A nanobody against the TeaD strand and helix surface

An isoleucine on a beta strand lay at the heart of this site on TeaD, a bacterial TRAP-T-associated universal stress protein, with helices carrying lysine and arginine on either side. Every structure and outcome described here came from a model's predictions, and none from an experiment.

Target sequence: MRRVLVAFDGSEPSKKALEKVIKFSQKNSSIFVLYVIDEGEIKWPSRIDISLIWSGNIDELEKNMLEIHKEYANRILKQAESIAKKNKRKVKTICEIGFPPDKIVEVAERLKCDLIAVGSTSRLAFEFILGSVAQKVVLKSKIPVLVVKQS

Starting nanobody sequence: QVQLQESGGGLVQAGGSLRLSCATSTHTVSRHTMAWFRQAPGKEREFVAVLSPIGGSTDYANSVKNRFTISRDNAKNTVYLQMNSLKPEDTAVYYCAASRFTGLYRDPEDYDNWGQGTQVTVSS

In silico complex, binder last:
């Protein structure tokens, strides 16, 4: 695989996915690491009147929430760079805002990736379950998807 | 589509200051790594300064560190290069560039979109 997109959120499954891609990629491969700020996380629910705890208007609150999420994204993507650096690999990082499964597929297509790597999670003590983002990426993508399991 | 237009170049005496602007397409500054490069006659295009769209991180070429400041105004979709204590060696065409990636890249090959350039001339 020459151009690989790794969906990365700083979780252990996503770290394992990045490490696996680094280990099996050729030296001249391009590795892209994507963090998606879920736009559902930056919108304030309309069912709660926040004027009692927030002195600004709703637009100001959403701007502040976005900046908080951008700072988190910066920390997460620096973790990915650190993992790559420890393994003597260079990665290109990307931050997007939107619905994570859609953005992961969209970015992989825009970057002309030939592989998407995602981590998986266990939801039950005795069963292995794909996370919802990984499931939707597998269903939506025309690009091959590597699901990296934890042992 | 990303569009970049530099302005603010001109002639200035050594020791003077100049501020370059790079007008960009809507949302470009808030979503892209933005950088300034320069090219003197007969030389390769060289890195000057870079600004990440996340976390506010910057980096500078050693030759301009502490004299030049890159900044942005997301509301105006504009990136700036404040150039202080200018030297004749700073004479070049200055280019604004945008990368689809968020890291602090010094290599021109990491940038997808480029402006037309603006001439800066520093007289002794």
């Amino acid at each position: 695989m020459r151009r690989v997109l790794v969906a990365f959120d700083g979780s252990e499954p996503s770290k394992k996915a990045l490490e696996k891609v680094i280990k099996f990629s050729q030296k001249n491969s391009s590795i892209f690491v994507l963090y998606v700020i879920d736009e559902g996380e930056i919108k304030w629910p309309s069912r709660i009147d926040i004027s009692l705890i927030w002195s600004g208007n709703i637009d100001e609150l959403e701007k502040n929430m976005l900046e908080i999420h951008k700072e988190y994204a910066n920390r997460i993507l620096k973790q990915a760079e650190s993992i790559a650096k420890k393994n003597k690999r260079k990665v290109k990082t990307i931050c997007e805002i939107g619905f994570p499964p859609d953005k992961i597929v969209e970015v992989a297509e825009r970057l002309k990736c030939d592989l998407i790597a995602v981590g998986s999670t266990s939801r039950l003590a005795f069963e292995f379950i794909l996370g919802s983002v990984a499931q939707k990426v597998v269903l939506k993508s025309k690009i091959p998807v590597l699901v990296v399991k934890q042992s | 589509q990303v569009q970049l237009q530099e302005s603010g170049g001109g002639l200035v005496q050594a020791g003077g200051s100049l501020r370059l602007s790079c007008a960009t397409s809507t949302h470009t500054v808030s979503r892209h790594t933005m950088a300034w490069f320069r090219q003197a006659p007969g030389k390769e295009r060289e890195f000057v300064a870079v600004l990440s769209p996340i976390g506010g991180s910057t980096d500078y070429a050693n030759s301009v560190k502490n004299r030049f400041t890159i900044s942005r105004d997301n509301a105006k979709n504009t990136v700036y290069l404040q150039m202080n204590s200018l030297k004749p060696e700073d004479t070049a065409v200055y280019y604004c560039a945008a990368s689809r990636f968020t890291g602090l890249y010094r290599d021109p090959e990491d940038y997808d979109n480029w402006g037309q350039g603006t001439q800066v001339t520093v007289s002794s």

Residues are numbered sequentially along each chain, without an antibody numbering scheme. The central isoleucine was the target's Ile94, on the strand running from Lys92 to Ile97. One helix contributed Lys70, Ala73, Asn74, Leu77 and Lys78, and another Arg110 and Leu111. The starting nanobody met the strand mainly through CDR3, while CDR2 reached the Lys70 helix. Each step altered the template, meaning the best design so far, and was compared with it.

The Thr102Ser replacement in CDR3 was predicted to compromise affinity severely. The binder's Thr102 had hydrogen bonded to the backbone and side chain of the target's Thr93 and rested against Ile94. With serine, no reliable pose emerged. Serine keeps the hydroxyl but lacks the methyl group, which suggested that some nonpolar bulk was needed beside the strand. The template was unchanged.

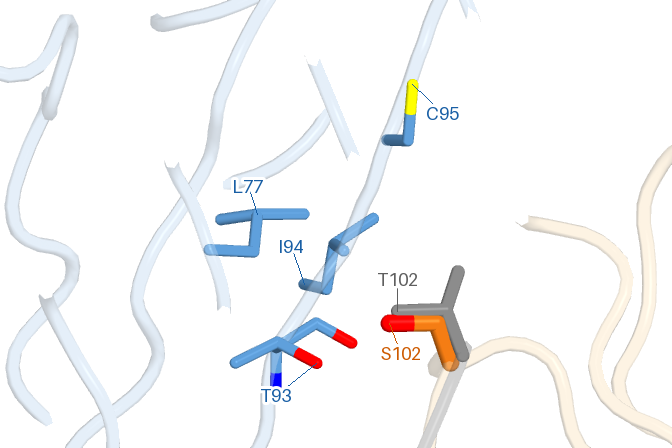
Thr102Ser overlaid on the earlier pose near target Thr93 and Ile94, with the old side chain gray, the new one orange and target residues blue. Each close-up shows one of several predicted models, with close polar atoms joined by dashes; the discussion ignores those that don't recur across predictions.

The variant combining Ser30His in CDR1, Ser57Pro in CDR2 and Tyr105Lys in CDR3 was expected to bind far less avidly than the template. The serines had only grazed the target's Lys70 and Lys78, respectively, while Tyr105 had lain against Lys92. The variant could not be placed with confidence and was dropped. A lysine facing Lys92 or a proline constraining the loop might have hurt, but the effects could not be separated.

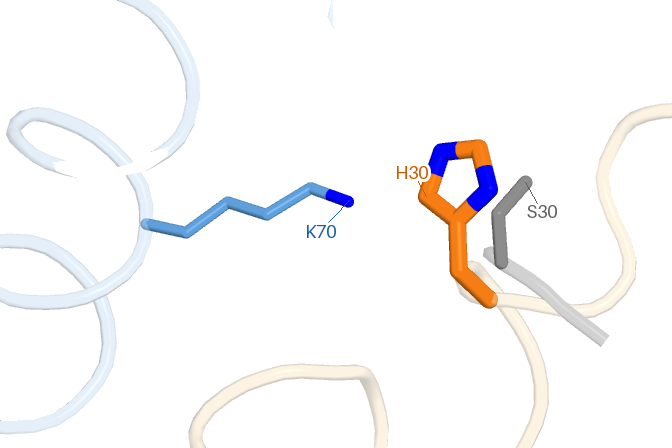
Ser30His overlaid on the earlier pose beside target Lys70.

Ile54Val in CDR2 was flagged as neutral for predicted affinity. The shorter valine kept isoleucine's contacts with the target's Asn74 and Cys95 but no longer reached Lys70, so that contact appeared dispensable. The template retained isoleucine.

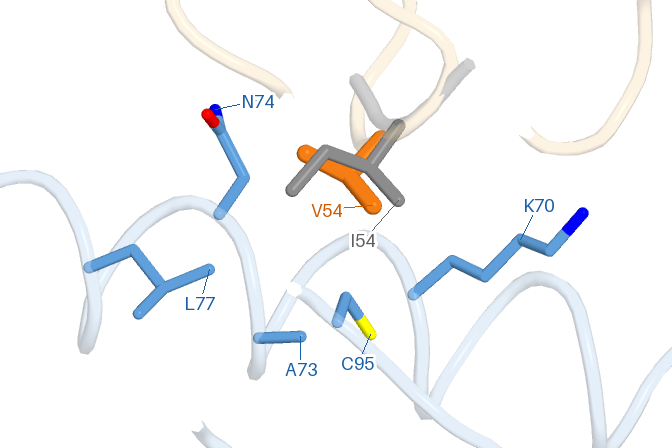
Ile54Val among target Lys70, Asn74 and Cys95.

Were the binder to take on Thr102Lys, the predicted result would be a large loss of binding. No trustworthy pose remained to show what replaced threonine's contacts with the target's Thr93 and Ile94. A long, charged side chain probably suited this close approach to the strand poorly, and it was not adopted.

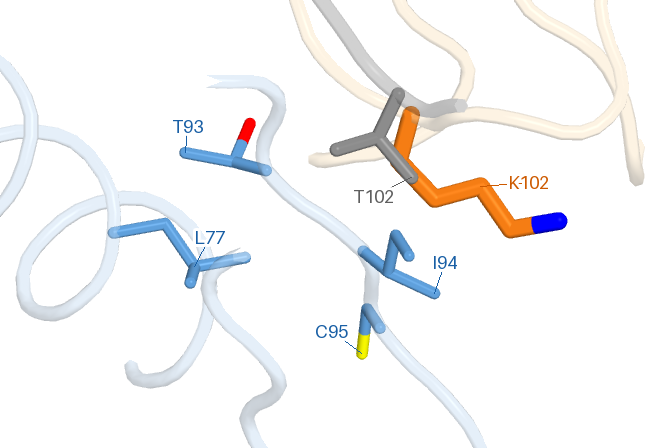
Thr102Lys beside target Leu77, Thr93, Ile94 and Cys95.

The predicted effect of Phe101Lys in CDR3 was much weaker binding. The binder's ring had sat among the target's Phe32, Ile94, Leu111 and Lys92, a largely hydrophobic cluster. Lysine, which gave no dependable pose, would presumably have brought a charge into that cluster while removing the broad aromatic surface. Phenylalanine stayed.

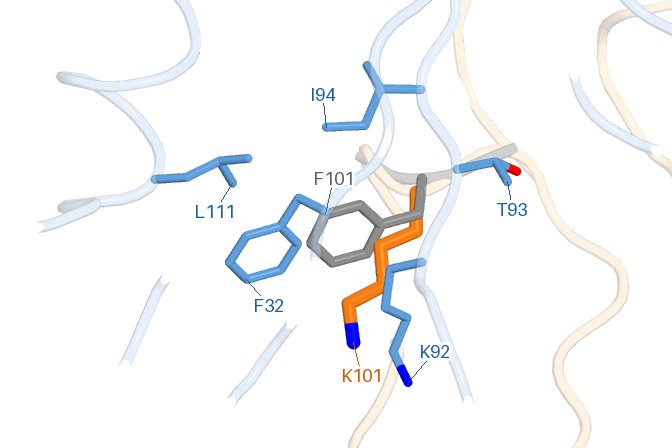
Phe101Lys overlaid on the earlier pose among target Phe32, Lys92, Ile94 and Leu111.

For the Pro53Trp variant in CDR2, binding was predicted to improve. Proline had made only glancing contact with the target's Lys70, whereas tryptophan spread across Lys70, Cys95 and Ile97. The large indole probably covered nonpolar surface between helix and strand that proline could not reach. Elsewhere, the binder's Ser30 gained a backbone hydrogen bond to Lys70, its Arg31 met Ile97 and its Ile54 met Ala73, while its Arg100 left Leu111. This variant became the template.

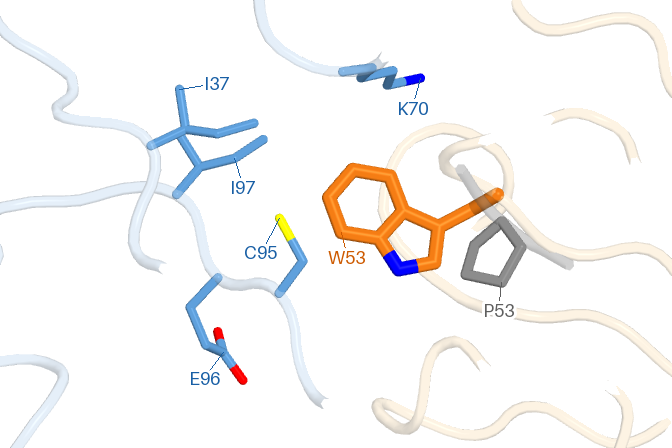
Pro53Trp beside target Lys70, Cys95 and Ile97.

The Gly55Glu replacement in CDR2 was predicted to leave affinity about the same. Glycine had scarcely reached the target's Asn74, and glutamate formed a salt bridge with Lys78. The binder's Ile54 shifted from Ala73 to Lys70, and its Ser30 lost the bond to Lys70. These losses, or the modest worth of a salt bridge open to water, might have explained the even result. The template kept glycine.

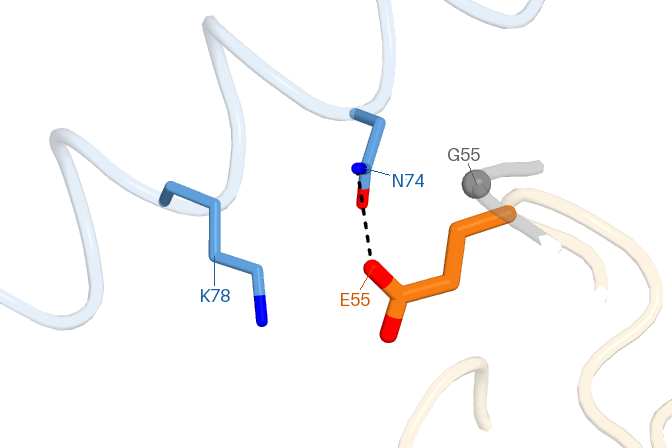
Gly55Glu beside target Asn74 and Lys78.

The Thr102Leu variant was expected to bind less avidly than the template. Leucine preserved the backbone-to-backbone hydrogen bond with the target's Thr93 and lay against Leu77, Thr93, Ile94 and Cys95, but it could not make threonine's hydroxyl bonds. The binder's Ser30 and Ile54 changed contacts as in the previous step. The added packing apparently did not repay the lost polar contacts in this setting, and the variant was set aside.

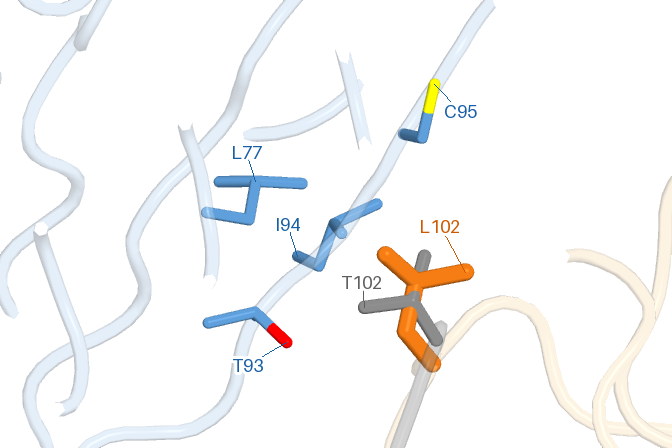
Thr102Leu beside target Leu77, Thr93, Ile94 and Cys95.

Arg100Ser in CDR3 was flagged as making little difference to computed affinity. In the template, arginine formed a salt bridge with the target's Glu96 but also pressed against the like-charged Arg110. Serine gave up both interactions and hydrogen bonded to Arg110, while the binder's Ile54 picked up Lys70. Arginine's attraction and repulsion may have roughly cancelled. The template stayed as it was.

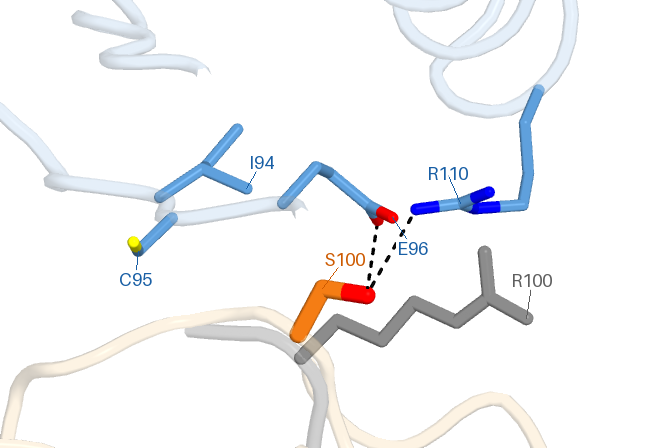
Arg100Ser beside target Glu96 and Arg110.

Were the binder to take on Phe101Glu, the expected result would be a steep loss of binding. The ring's contacts with the target's Phe32, Lys92, Ile94 and Leu111 gave way to an uncertain pose. Since both charges had now fared badly, even with Lys92 available to pair with an acid, the cluster seemed to call for a hydrophobic partner. Phenylalanine was again retained.

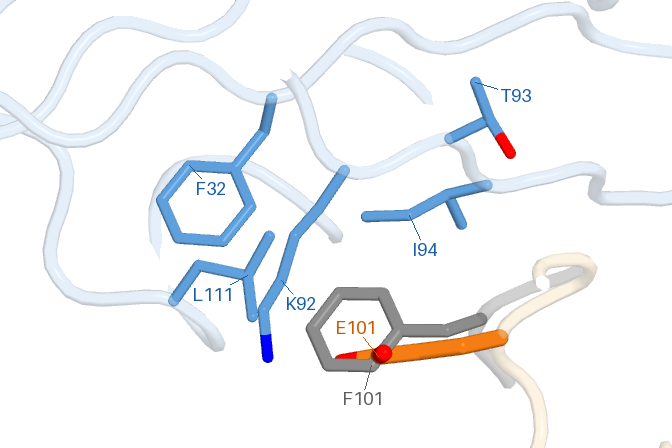
Phe101Glu among target Phe32, Lys92, Ile94 and Leu111.

The predicted effect of combining Gly55Glu, Thr102Leu and Tyr105Leu was stronger binding. Glu55 again paired with the target's Lys78 and now also touched and hydrogen bonded to Asn74. Leu102 kept the backbone bond to Thr93 and contacted Thr93, Ile94 and Cys95. Leu105 gave up tyrosine's contact with Lys92 and found no lasting partner. At the target's Lys70, the binder gained a backbone hydrogen bond from Trp53 and packing from Ile54, and lost the bond from Ser30.

On their own, Gly55Glu had been neutral and Thr102Leu unfavorable, and Tyr105Leu was never tested alone. The contacts did not settle why the combination did better, so no single replacement could take the credit. All three entered the template.

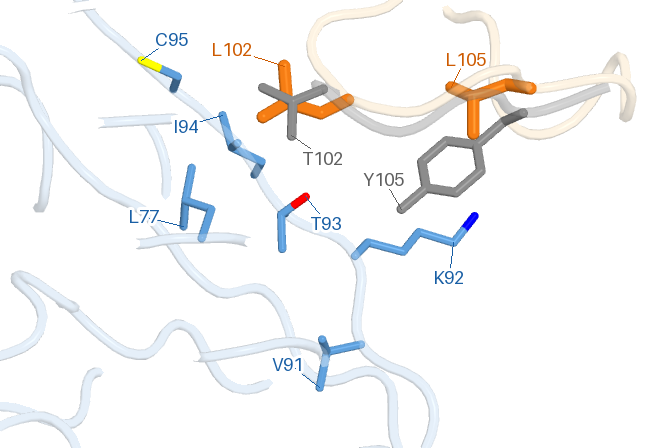
Thr102Leu and Tyr105Leu near target Lys92, Thr93, Ile94 and Cys95.

For the variant carrying Trp53Ile, Leu102Ile and the CDR3 replacement Asp112Tyr, modelled binding deteriorated sharply. Trp53 had covered the target's Lys70 and Cys95, Leu102 had lain along the strand, and Asp112 had only brushed Arg110. No convincing pose was found. Loss of the indole was a plausible cause, although the other replacements could have contributed. None was kept.

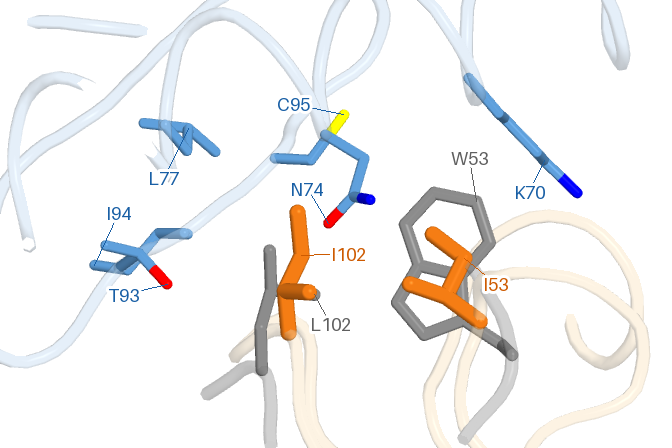
Leu102Ile and Trp53Ile near target Lys70, Thr93, Ile94 and Cys95.

Together, the Ile54Ser, Phe101Met and Leu102Glu replacements were predicted to compromise affinity heavily. The outgoing residues had formed much of the nonpolar contact with the target, including that with Phe32, Ile94, Cys95 and Leu111, and the variant had no well-supported pose. Making this face smaller and more polar probably undermined it, though methionine at 101 could not be judged separately. The template was unchanged.

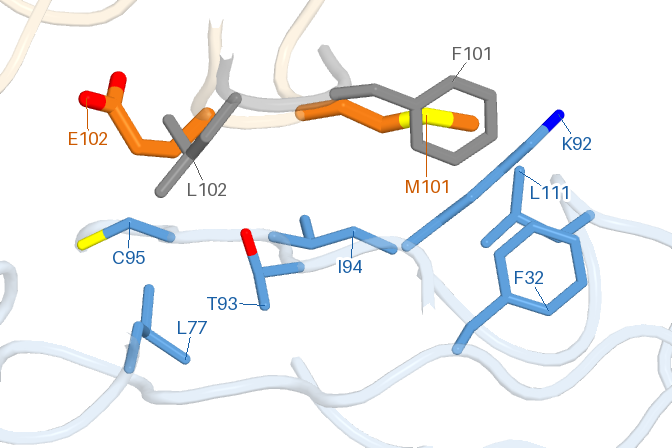
Phe101Met and Leu102Glu near target Phe32, Thr93, Ile94 and Leu111.

The variant with Val29Phe in CDR1, Ile54Thr and Leu102Thr was expected to bind much less avidly than the template. Neither residue at binder position 29 made lasting contact with the target. Thr54 still met the target's Lys70 and Asn74, and Thr102 recovered its hydroxyl bonds to Thr93, but both positions lost Cys95. Uncovering Cys95 may have mattered, or the bulky Phe29 may have disturbed the loops. The contacts alone did not explain so large a drop, and the variant was discarded.

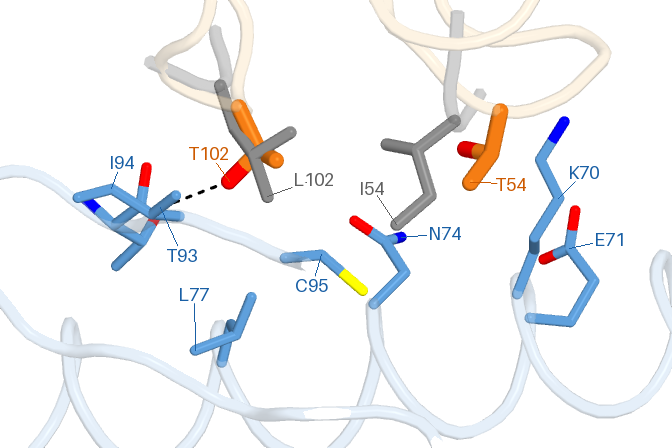
Leu102Thr and Ile54Thr near target Asn74, Thr93, Ile94 and Cys95.

Arg100Ile was flagged as a predicted affinity gain. Isoleucine surrendered the salt bridge with the target's Glu96, removed the like-charge approach to Arg110, and nestled against Ile94, Arg110 and Leu111. The binder's Trp53 also regained contact with Ile97. Because serine had removed the same charge without benefit, the added hydrophobic contact was the more plausible explanation. This replacement was carried forward.

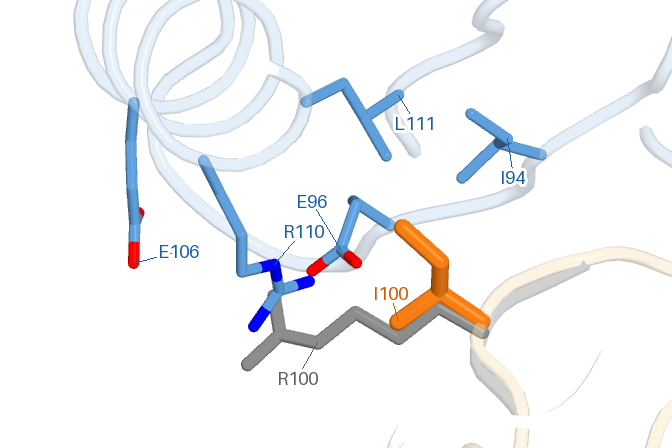
Arg100Ile beside target Ile94, Glu96, Arg110 and Leu111.

The resulting design was the best overall, with a confidently modelled interface and predicted binding far better than the start. It carried Pro53Trp, Gly55Glu, Arg100Ile, Thr102Leu and Tyr105Leu.

Final nanobody sequence: QVQLQESGGGLVQAGGSLRLSCATSTHTVSRHTMAWFRQAPGKEREFVAVLSWIEGSTDYANSVKNRFTISRDNAKNTVYLQMNSLKPEDTAVYYCAASIFLGLLRDPEDYDNWGQGTQVTVSS

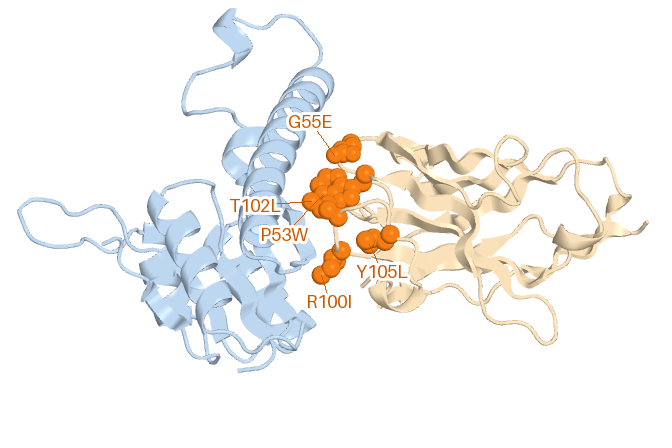
The final complex, with the target pale blue, the binder pale orange and the side chains that differ from the start as orange spheres.

On this target, the predictions favored hydrophobic coverage of the strand around Ile94 and Cys95, held in register by a backbone hydrogen bond from binder position 102 to the target's Thr93. In CDR3, they favored an aliphatic side chain at 100 against the target's Ile94 and Leu111, with phenylalanine at 101 reaching Phe32. Position 102 accepted threonine, and leucine came out ahead only in company with Glu55 and Leu105. In CDR2, they favored tryptophan at 53 across the target's Lys70, Cys95 and Ile97, beside isoleucine or valine at 54.

Charge fitted best at the rim, where the binder's Glu55 paired with the target's Lys78 and its Asp110 with Lys92, although adding Glu55 alone brought no predicted gain. The predictions argued against either charge at 101 and against serine or lysine at 102. Less specifically, they disfavored combinations that stripped nonpolar bulk from positions 53 or 54.